User: A binder for this site has to cover a mostly greasy helical surface that is broken up by polar groups and edged with acids. It must bury apolar side chains without stranding the polar ones. The target is an ATP-binding cassette domain-containing protein from Staphylococcus, and the binder is a nanobody. What does the starting interface look like?
Target, possibly one domain of the full protein: MRLEDFSISINDLCIYNQANFEIKNNENILLTGPNGSGKSLLINLIRQKIKPDQGFIHITPSLKIGYFDQQNNNLTYRETPLNTLLALEGMTRSQAQTILAAFGFDQDKIIEPVAYLSMGEKSKLQFVLLFFSNPNLLILDEPTNYFDITTQDLIMDMIHSFSGQVLIVTHDQYLQSRFTATHWEVSNKQLHNLTLNQYRKTNTVDTLKLLDDYKTIDESGHFETEN
Starting nanobody: QVQLQESGGGLVQAGGSLRLSCAASGSISSYNSMGWYRQAPGKEREFVATISSGGTALYADSVKGRFTISRDNAKNTVYLQMNSLKPEDTAVYYCAVFKPVRSRRGGYKLYWGQGTQVTVSS

Co-folded model of the target and the binder:
């Protein structure tokens, strides 16, 4: 996807001025910037919830976004965790129970209304719901605020096995250190590719050729699709 | 690659007890869930119990209160204590490890052992 020379103002305040952003094929994104700089506005542009005042958005019609938000708006609070997963296409009871146990849901919690879950438990359930909903882009907005290290490690293993692309907004340095991605920063009404900028500063030889290959250099391991 | 070795199956009278063990080796991490599934002749393989690396357990309704799952993370070993066994518990019991896998649909894989037979006579 690509956002080209786009500008947008909110209540007459310019947020982006002829900015550029892209997600290349097989590329994950780490998005950073100050609170109120326009990270949520960029996410809403990508989700096509809003249109830019100027410029172009180039998004394929086949794009299916899973959007994780901090307020768990994807959850139906009167439902149970078990029924939340059973509503997914092709989800069996055995699969739902296996997944819920992996995220620390015990026997009593899987049958209680989502409304009674802690914020951390709601966030775990939202991630699981989105991951198994068959998206080709996951957008994770501050996903670790309520997760312990063990849960963060499981989430990162699942992200590494995900065949689609992931955009993460996080201040969590542990998560950033585990997430191989192109780093984009929002500042000064612009979007900056810090990965590309840092690479250009440290290398003088065929920078464009190296950038074409960089995303997948450290991806390794054999993976298999489960029945 | 994960290798799983079950043990502890056998023949037991109804109301009796058995303890199953499964040792995992190979490409396993402490955050993988481990568990037990079973298959009776002519039936589909069904969930019995699972335990997370943090020790959170889930049970099928048919075994809740009779079976207890536990794990030793240092040995990568999962145990199933089966009490008050019934003839309907007769099946091949399979050890499993939950591992997320790369998939366009956000899949996971259960790695299976070869199974151990449990037979409960009346």
């Amino acid at each position: 996807m690509r956002l080209e020379d786009f500008s947008i103002s909110i209540n007459d305040l310019c947020i982006y001025n002829q900015a550029n952003f892209e997600i290349k094929n097989n590329e994950n994104i780490l998005l950073t910037g100050p609170n109120g700089s326009g990270k949520s506005l960029l996410i809403n542009l990508i989700r096509q919830k809003i249109k830019p005042d100027q410029g172009f958005i180039h998004i394929t019609p086949s794009l299916k976004i899973g959007y994780f938000d901090q307020q768990n708006n994807n959850l139906t609070y009167r439902e149970t965790p078990l029924n939340t997963l059973l509503a997914l296409e092709g989800m069996t009871r055995s699969q739902a129970q296996t997944i819920l146990a992996a995220f620390g849901f015990d026997q009593d919690k899987i049958i209680e209304p989502v409304a009674y879950l802690s914020m951390g438990e709601k966030s775990k359930l939202q991630f699981v719901l989105l991951f198994f909903s068959n998206p080709n882009l996951l957008i994770l907005d501050e996903p670790t605020n309520y997760f312990d290290i063990t849960t963060q490690d499981l989430i990162m293993d699942m992200i590494h096995s995900f065949s689609g692309q992931v955009l993460i907004v996080t201040h969590d340095q542990y998560l950033q250190s585990r997430f191989t991605a192109t780093h984009w920063e929002v500042s000064n009404k612009q979007l900056h590719n810090l990965t590309l900028n840092q690479y250009r500063k440290t290398n003088t030889v065929d920078t464009l050729k190296l950038l074409d290959d960089y995303k997948t250099i450290d991806e390794s391991g054999h993976f298999e699709t489960e029945n | 690659q994960v290798q799983l070795q079950e043990s502890g199956g056998g023949l037991v009278q109804a109301g009796g007890s058995l303890r199953l063990s499964c040792a995992a080796s190979g490409s396993i991490s402490s955050y993988n869930s481990m568990g037990w599934y079973r298959q009776a002749p002519g039936k589909e393989r069904e969930f019995v119990a699972t335990i997370s690396s943090g020790g959170t357990a889930l049970y099928a309704d048919s075994v809740k209160g009779r079976f207890t799952i536990s794990r030793d993370n240092a040995k990568n070993t999962v145990y199933l204590q089966m009490n008050s066994l019934k003839p309907e518990d007769t099946a091949v019991y399979y050890c499993a490890v939950f591992k997320p896998v790369r998939s366009r649909r956000g899949g996971y894989k259960l790695y299976w052992g070869q199974g151990t037979q449990v037979t409960v006579s009346s």

Advisor: Numbering simply runs along each chain, not by an antibody scheme. On the target, I99, A101, A102, F131, F132, L154 and M158 supply the greasy surface. S94, Q95, Q97 and T98 add polar groups, and D153 and D157 add negative charge. On the nanobody, CDR2 residue L58 lies against the target's Q97, A101 and I110. CDR3 residue F98 covers T98, I99 and A102, while Y108 covers Q95, I99 and F132. The complexes and binding effects discussed here all come from structure prediction; none has been measured.

User: Start with R104S/G107A, both in CDR3. R104 makes a backbone H-bond to the target's S163, and G107 lightly touches F131 and F132. Suppose both edits were present. Would this nanobody become a poorer binder of the target?

Advisor: Yes, a poorer one, by prediction. The mutant's modelled complex is too uncertain to read contacts from, so the cause stays open. One possibility is that a small change in loop shape matters where G107 sits close to two phenylalanines. The parent sequence remains the starting one.

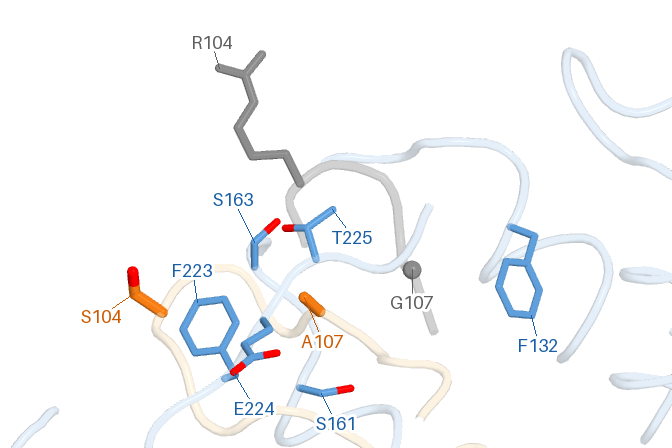
Close-up of R104S/G107A laid onto the earlier design's pose, with old side chains gray, new ones orange and target residues such as F132, S161 and S163 blue. Here and below, any dashes link polar atoms that lie close in one sampled model; the discussion ignores those that don't recur across predictions.

User: Next is F98L/L110I, again in CDR3. F98 packs against the target's T98, I99 and A102, while L110 only grazes T98. Is binding predicted to be worse or better with this pair?

Advisor: Worse, and by a large margin. No trustworthy complex is predicted, so there are no new contacts to compare. Leucine is apolar but lacks the broad aromatic face of F98, which may leave I99 and A102 less well covered. L110I came along too, so the loss can't be pinned on F98L alone. The parent sequence is unchanged.

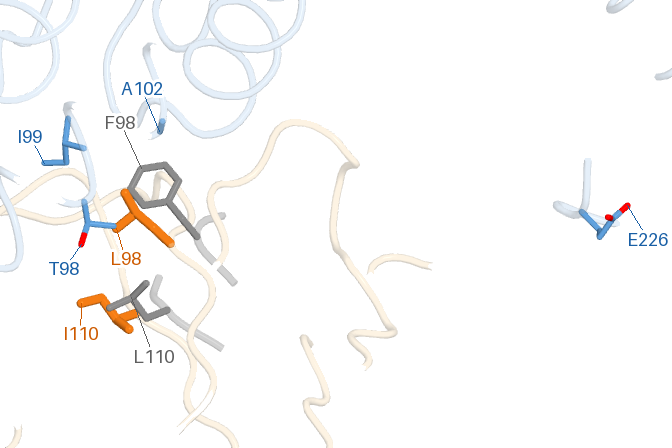
Close-up of F98L/L110I near the target's T98, I99 and A102.

User: Now F98L comes with a different partner, Y108H. F98 has the same three neighbors, and Y108 packs on the target's Q95, I99 and F132. Tell me whether the F98L/Y108H mutant is predicted to gain or lose affinity for the target.

Advisor: It is predicted to lose affinity, again by a lot. The model settles on no dependable complex here either. Both edits shrink an aromatic side chain, and histidine is also more polar than tyrosine, a doubtful match for I99 and F132. F98L has now appeared in two strongly unfavorable pairs, though never by itself. The parent sequence stays put.

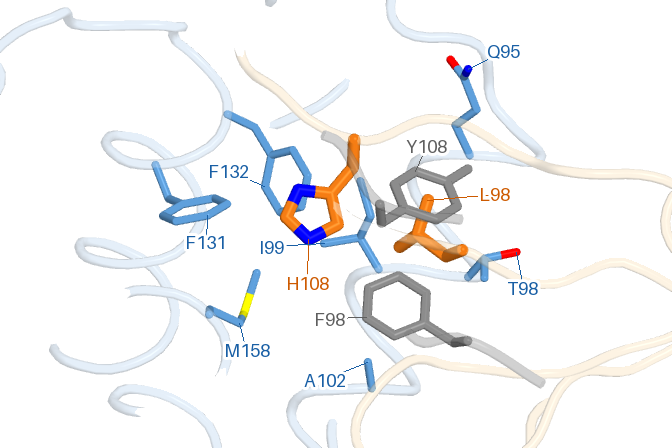
Close-up of F98L/Y108H near the target's Q95, T98, I99, A102 and F132.

User: L58I/V101G joins a CDR2 edit to a CDR3 edit. L58 packs on the target's Q97, A101, D106, Q107 and I110, and V101 makes a backbone H-bond to S161. Would this pair make the binder better?

Advisor: Probably, yes; the prediction favors it. I58 keeps all five of L58's contacts, so those don't explain the gain. G101 only brushes F131 and S161. The whole pose shifts: R102 now packs on S163, while K64 leaves Q107. Glycine's small size may let the loop settle differently, but the two edits can't be separated. Both join the parent sequence.

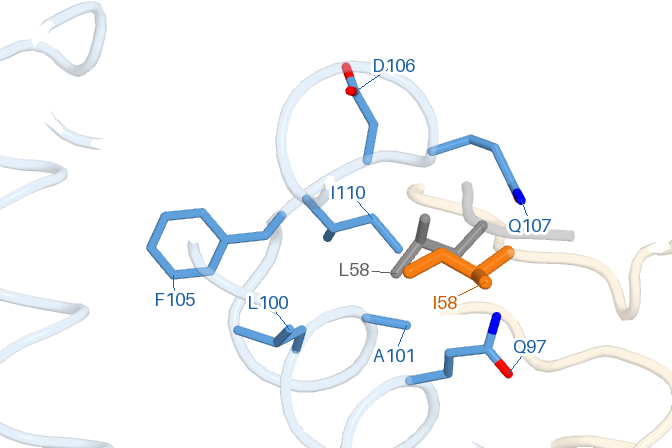
Close-up of L58I near the target's Q97, A101, D106, Q107 and I110.

User: On that new parent, consider Y31L/P100L. Y31, in CDR1, packs on the target's L154 and D157. P100, in CDR3, lightly touches F131, F132, M158 and S161. Should this be considered a gain-of-binding mutant?

Advisor: Yes, it is predicted to gain binding. L31 has no steady contact, but L100 packs on M158, a sensible pairing of two flexible apolar side chains. Elsewhere the exchange is mixed: Y37 gives up its H-bond to T98 but packs on S94, and F98 leaves A102. L100 is the likelier contributor, though no mutant isolates it. Both edits are carried forward.

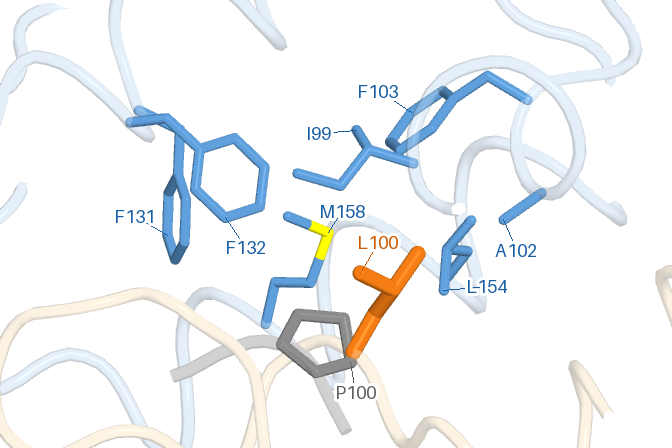
Close-up of P100L near the target's F131, F132, L154 and M158.

User: Suppose G107L/Y108Q were present. G107 lightly touches the target's F131 and F132; Y108 packs on Q95 and F132 and also H-bonds to Q95. Would this nanobody become a poorer binder?

Advisor: Yes, a poorer one, according to the prediction. Q108 packs only on I99, having lost both the H-bond to Q95 and the packing on F132. L107 makes just light contact with G90, Q95 and F132. A polar amide is probably a weak partner for I99, though the bulkier residue at 107 may also contribute. The parent sequence does not change.

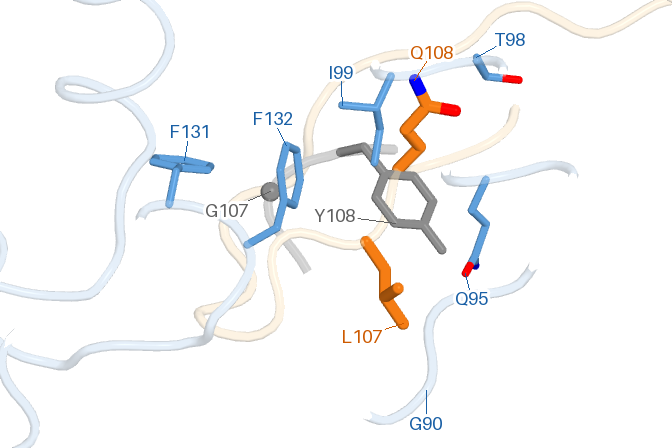
Close-up of G107L/Y108Q near the target's G90, Q95, I99, F131 and F132.

User: G54D/G101V puts larger side chains at two glycines. G54, in CDR2, has no steady contact, and G101 makes a backbone H-bond to the target's S161. Is predicted binding worse or better with these edits?

Advisor: Worse. D54 merely grazes G104, and V101 touches S161 lightly without the backbone bond. Y37 gains an H-bond to T98 and I58 reaches the target's L100, but T56 leaves A101. These mixed contacts don't settle the cause. The result does fit the earlier gain when valine gave way to glycine at 101, although each change had a partner. The parent sequence is kept.

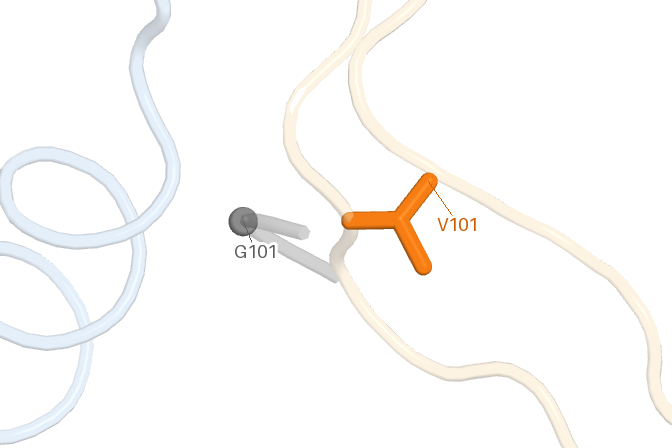
Close-up of G101V, with the old binder laid onto the new pose and no target residue near enough to be drawn.

User: G101S/S103P stays within CDR3. G101 makes its backbone H-bond to the target's S161, and S103 lightly touches S161 and S163. Tell me whether this mutant is predicted to gain or lose affinity.

Advisor: Neither; predicted affinity is about unchanged. S101 loses the backbone bond and only brushes F131. P103 packs on F131, N134 and F162 and makes a backbone H-bond to N134. L31 also reaches M158, and R102 packs on S163. The new contacts may simply offset the lost one. With no predicted advantage, neither edit is carried forward.

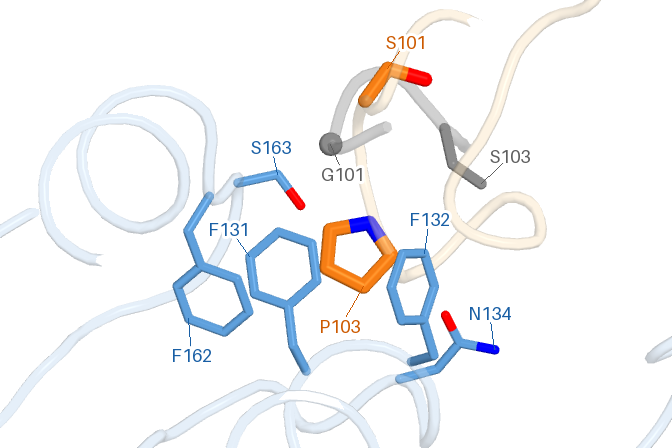
Close-up of G101S/S103P, with the old binder laid onto the new pose, near the target's F131, N134, F162 and S163.

User: S33L/T50N enlarges one residue in CDR1 and one in CDR2. S33 lightly touches the target's T98 and A102, while T50 packs on T98. Would the pair make the binder better?

Advisor: Probably not; it looks much worse in the prediction. L33 packs on F103 and M158, and N50's side chain H-bonds to the backbone of A102. Yet these contacts belong to a different pose, so they are no sign of a better fit. The larger side chains may not fit the original arrangement beside T98. The parent sequence remains as it was.

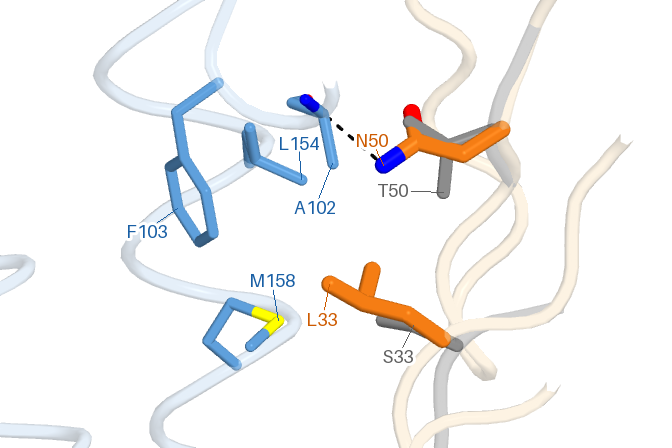
Close-up of S33L/T50N, with the old binder laid onto the new pose, near the target's A102, F103, L154 and M158.

User: F98K/L100D introduces two charges into CDR3. F98 packs on the target's T98 and I99, and L100 packs on M158. Should this be considered a gain-of-binding mutant?

Advisor: No, it is predicted to lose binding, and heavily. The predicted complex is too unsure to give contacts. Charged groups are costly to bury against apolar residues such as I99 and M158, which offers a likely reason. The pair doesn't show which charge does more harm. F98 and L100 stay in the parent sequence.

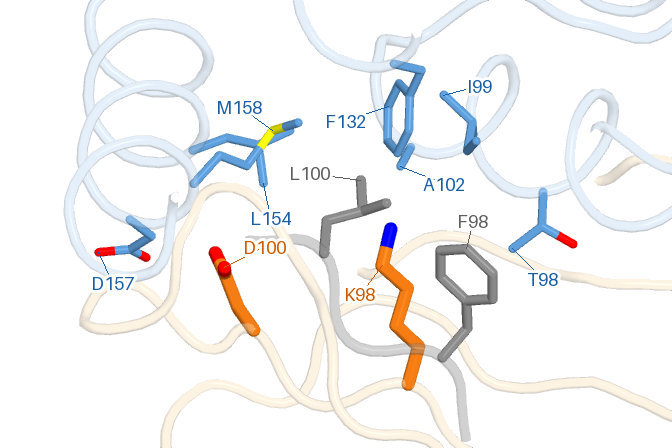
Close-up of F98K/L100D laid onto the earlier design's pose, near the target's T98, I99, A102, F132 and M158.

User: Suppose S52A/R102F/Y108L were present. S52, in CDR2, lightly touches the target's A101 and A102. In CDR3, R102 packs on S161, and Y108 packs on Q95 and F132 with an H-bond to Q95. Would the nanobody become a poorer binder?

Advisor: No, a better one, by prediction. A52 packs on A102, L108 on Q95 and I99, and L100 gains I99. In exchange, F102 only grazes S161, Y37 leaves S94 and F98 leaves I99. More apolar side chains probably suit the greasy stretch around I99 and A102. Credit can't be divided among the three edits, and all three enter the parent sequence.

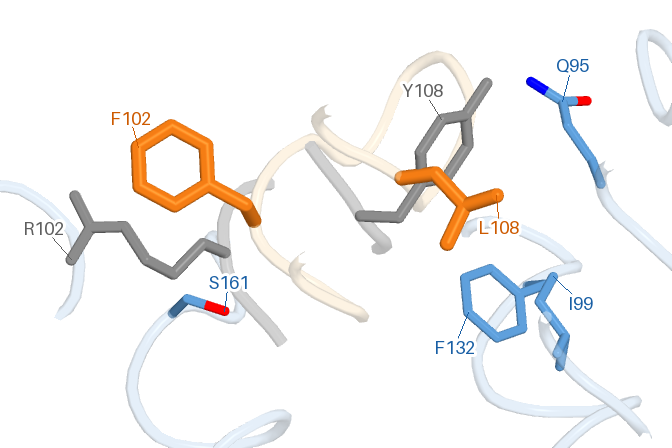
Close-up of R102F/Y108L near the target's Q95, I99, F132 and S161.

User: G106F/L108Y returns tyrosine to position 108 and adds an aromatic residue nearby. G106 lightly touches the target's Q95 and F132; L108 packs on Q95 and I99. Is predicted binding worse or better?

Advisor: Worse. Y108 keeps both of L108's packing partners and adds an H-bond to Q95, while F106 packs on G90 and M91. Local contacts therefore grow, yet L100 loses I99. The bulk of F106 may disturb the loop, but the contacts don't prove it. The parent sequence keeps G106 and L108.

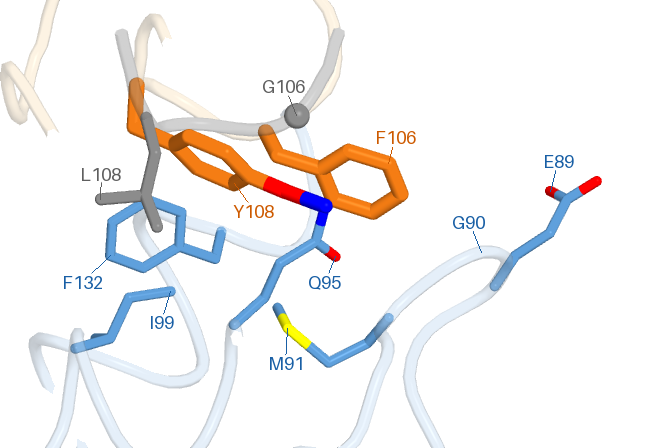
Close-up of G106F/L108Y near the target's G90, M91, Q95, I99 and F132.

User: L100V/G101D changes two neighbors in CDR3. L100 packs on the target's I99, L154 and M158, and G101 lightly touches F131, F132, M158, S161 and F162. Tell me whether the mutant is predicted to gain or lose affinity.

Advisor: It is predicted to lose affinity, by a large margin. V100 only grazes F132, and D101 has no steady contact. L31 picks up M158 and Y37 picks up S94, but T50 leaves T98. The shorter valine probably fails to fill L100's apolar role, and a negative charge is a poor match for the phenylalanines near 101. Either edit could be the main cause. The parent sequence holds.

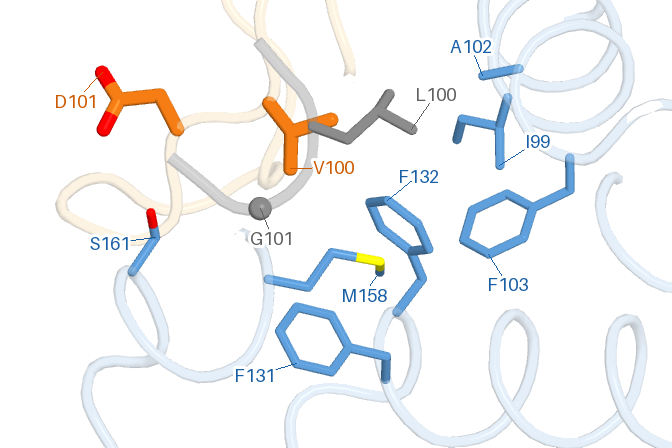
Close-up of L100V/G101D near the target's I99, F131, F132, M158 and S161.

User: S33P/L110T pairs a CDR1 edit with one at the end of CDR3. S33 lightly touches the target's T98 and A102; L110 has no steady contact. Would these edits make the binder better?

Advisor: Probably, yes, on the model's evidence. P33 packs on T98, and Y37 regains S94, though L100 gives up I99. T110 still has no steady contact. Proline's compact apolar ring may suit the space beside T98, but T110 could still matter indirectly. Both edits join the parent sequence.

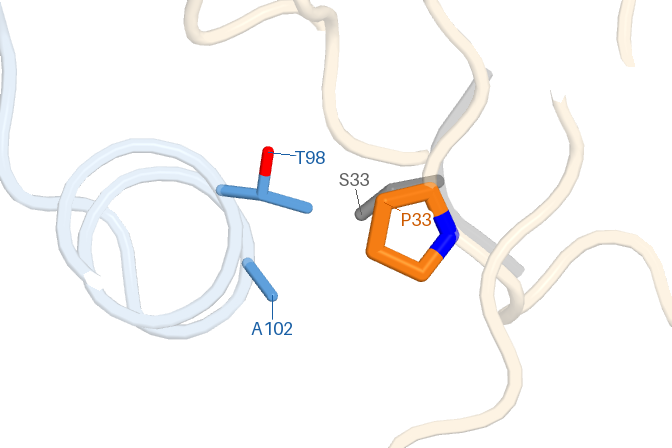
Close-up of S33P near the target's T98 and A102.

User: P33F/T50Q revisits the same corner. P33 packs on the target's T98, and T50 both packs on T98 and H-bonds to it. Should this be considered a gain-of-binding mutant?

Advisor: No, it is predicted to lose binding, by a wide margin. The modelling gives no reliable placement for the complex. Both replacements are larger, so crowding near T98 is a plausible reason, although the pair doesn't show which one matters more. P33 and T50 are retained.

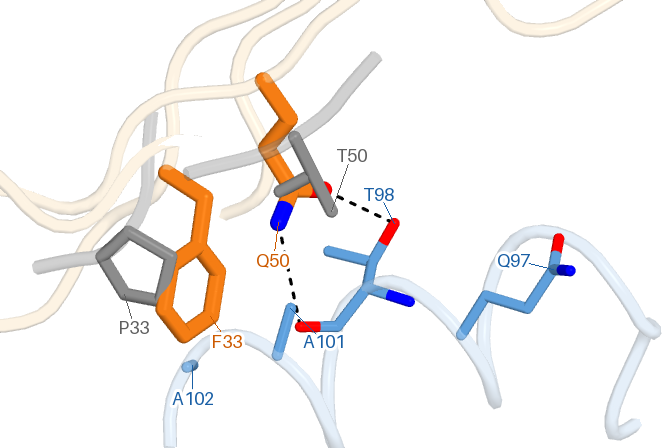
Close-up of P33F/T50Q near the target's Q97, T98, A101 and A102.

User: Which sequence is the overall best, and what does this target want from a binder?

Advisor: The best is the parent sequence carrying Y31L, S33P, S52A, L58I, P100L, V101G, R102F, Y108L and L110T. It is predicted to bind far better than the starting nanobody.
Final nanobody: QVQLQESGGGLVQAGGSLRLSCAASGSISSLNPMGWYRQAPGKEREFVATIASGGTAIYADSVKGRFTISRDNAKNTVYLQMNSLKPEDTAVYYCAVFKLGFSRRGGLKTYWGQGTQVTVSS

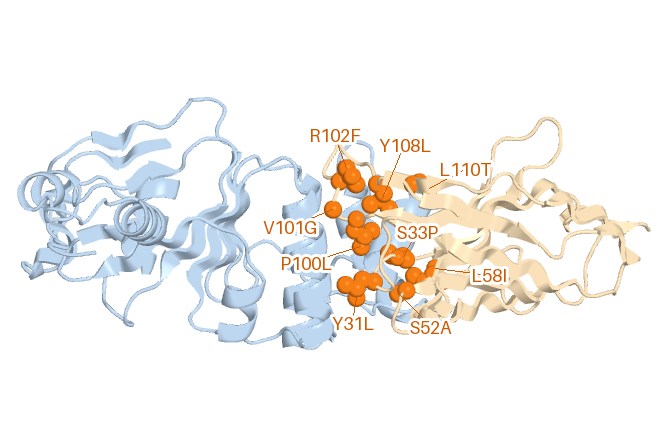
The whole final complex, with the target pale blue, the binder pale orange and the side chains that differ from the start as orange spheres.

The predictions favor a mostly apolar CDR3 surface. Position 98 should stay phenylalanine: every mutant with leucine or lysine there falls far behind, though always with a second edit. Position 100 favors leucine, which can meet M158; valine and aspartate both appear in strongly unfavorable pairs. At 108, leucine or tyrosine can cover Q95 and I99, while histidine and glutamine appear only in losing pairs.

Beside T98, the predictions favor a compact corner: proline at 33 and threonine at 50, whose H-bond and packing both meet T98. Larger residues at these positions were changed together, so their separate costs are unknown. In CDR2, A52 sits well against A101 and A102, and I58 covers the patch from Q97 to I110.

Glycine is the safest choice at 101. Serine looks tolerable alongside S103P, but valine and aspartate come with losses. Keeping glycine at 106 and 107 also looks prudent, since each replacement tried belongs to a losing pair. Above all, avoid placing charge against I99 and M158, and don't judge a mutant by its number of new contacts: some gain contacts and are still predicted to bind worse.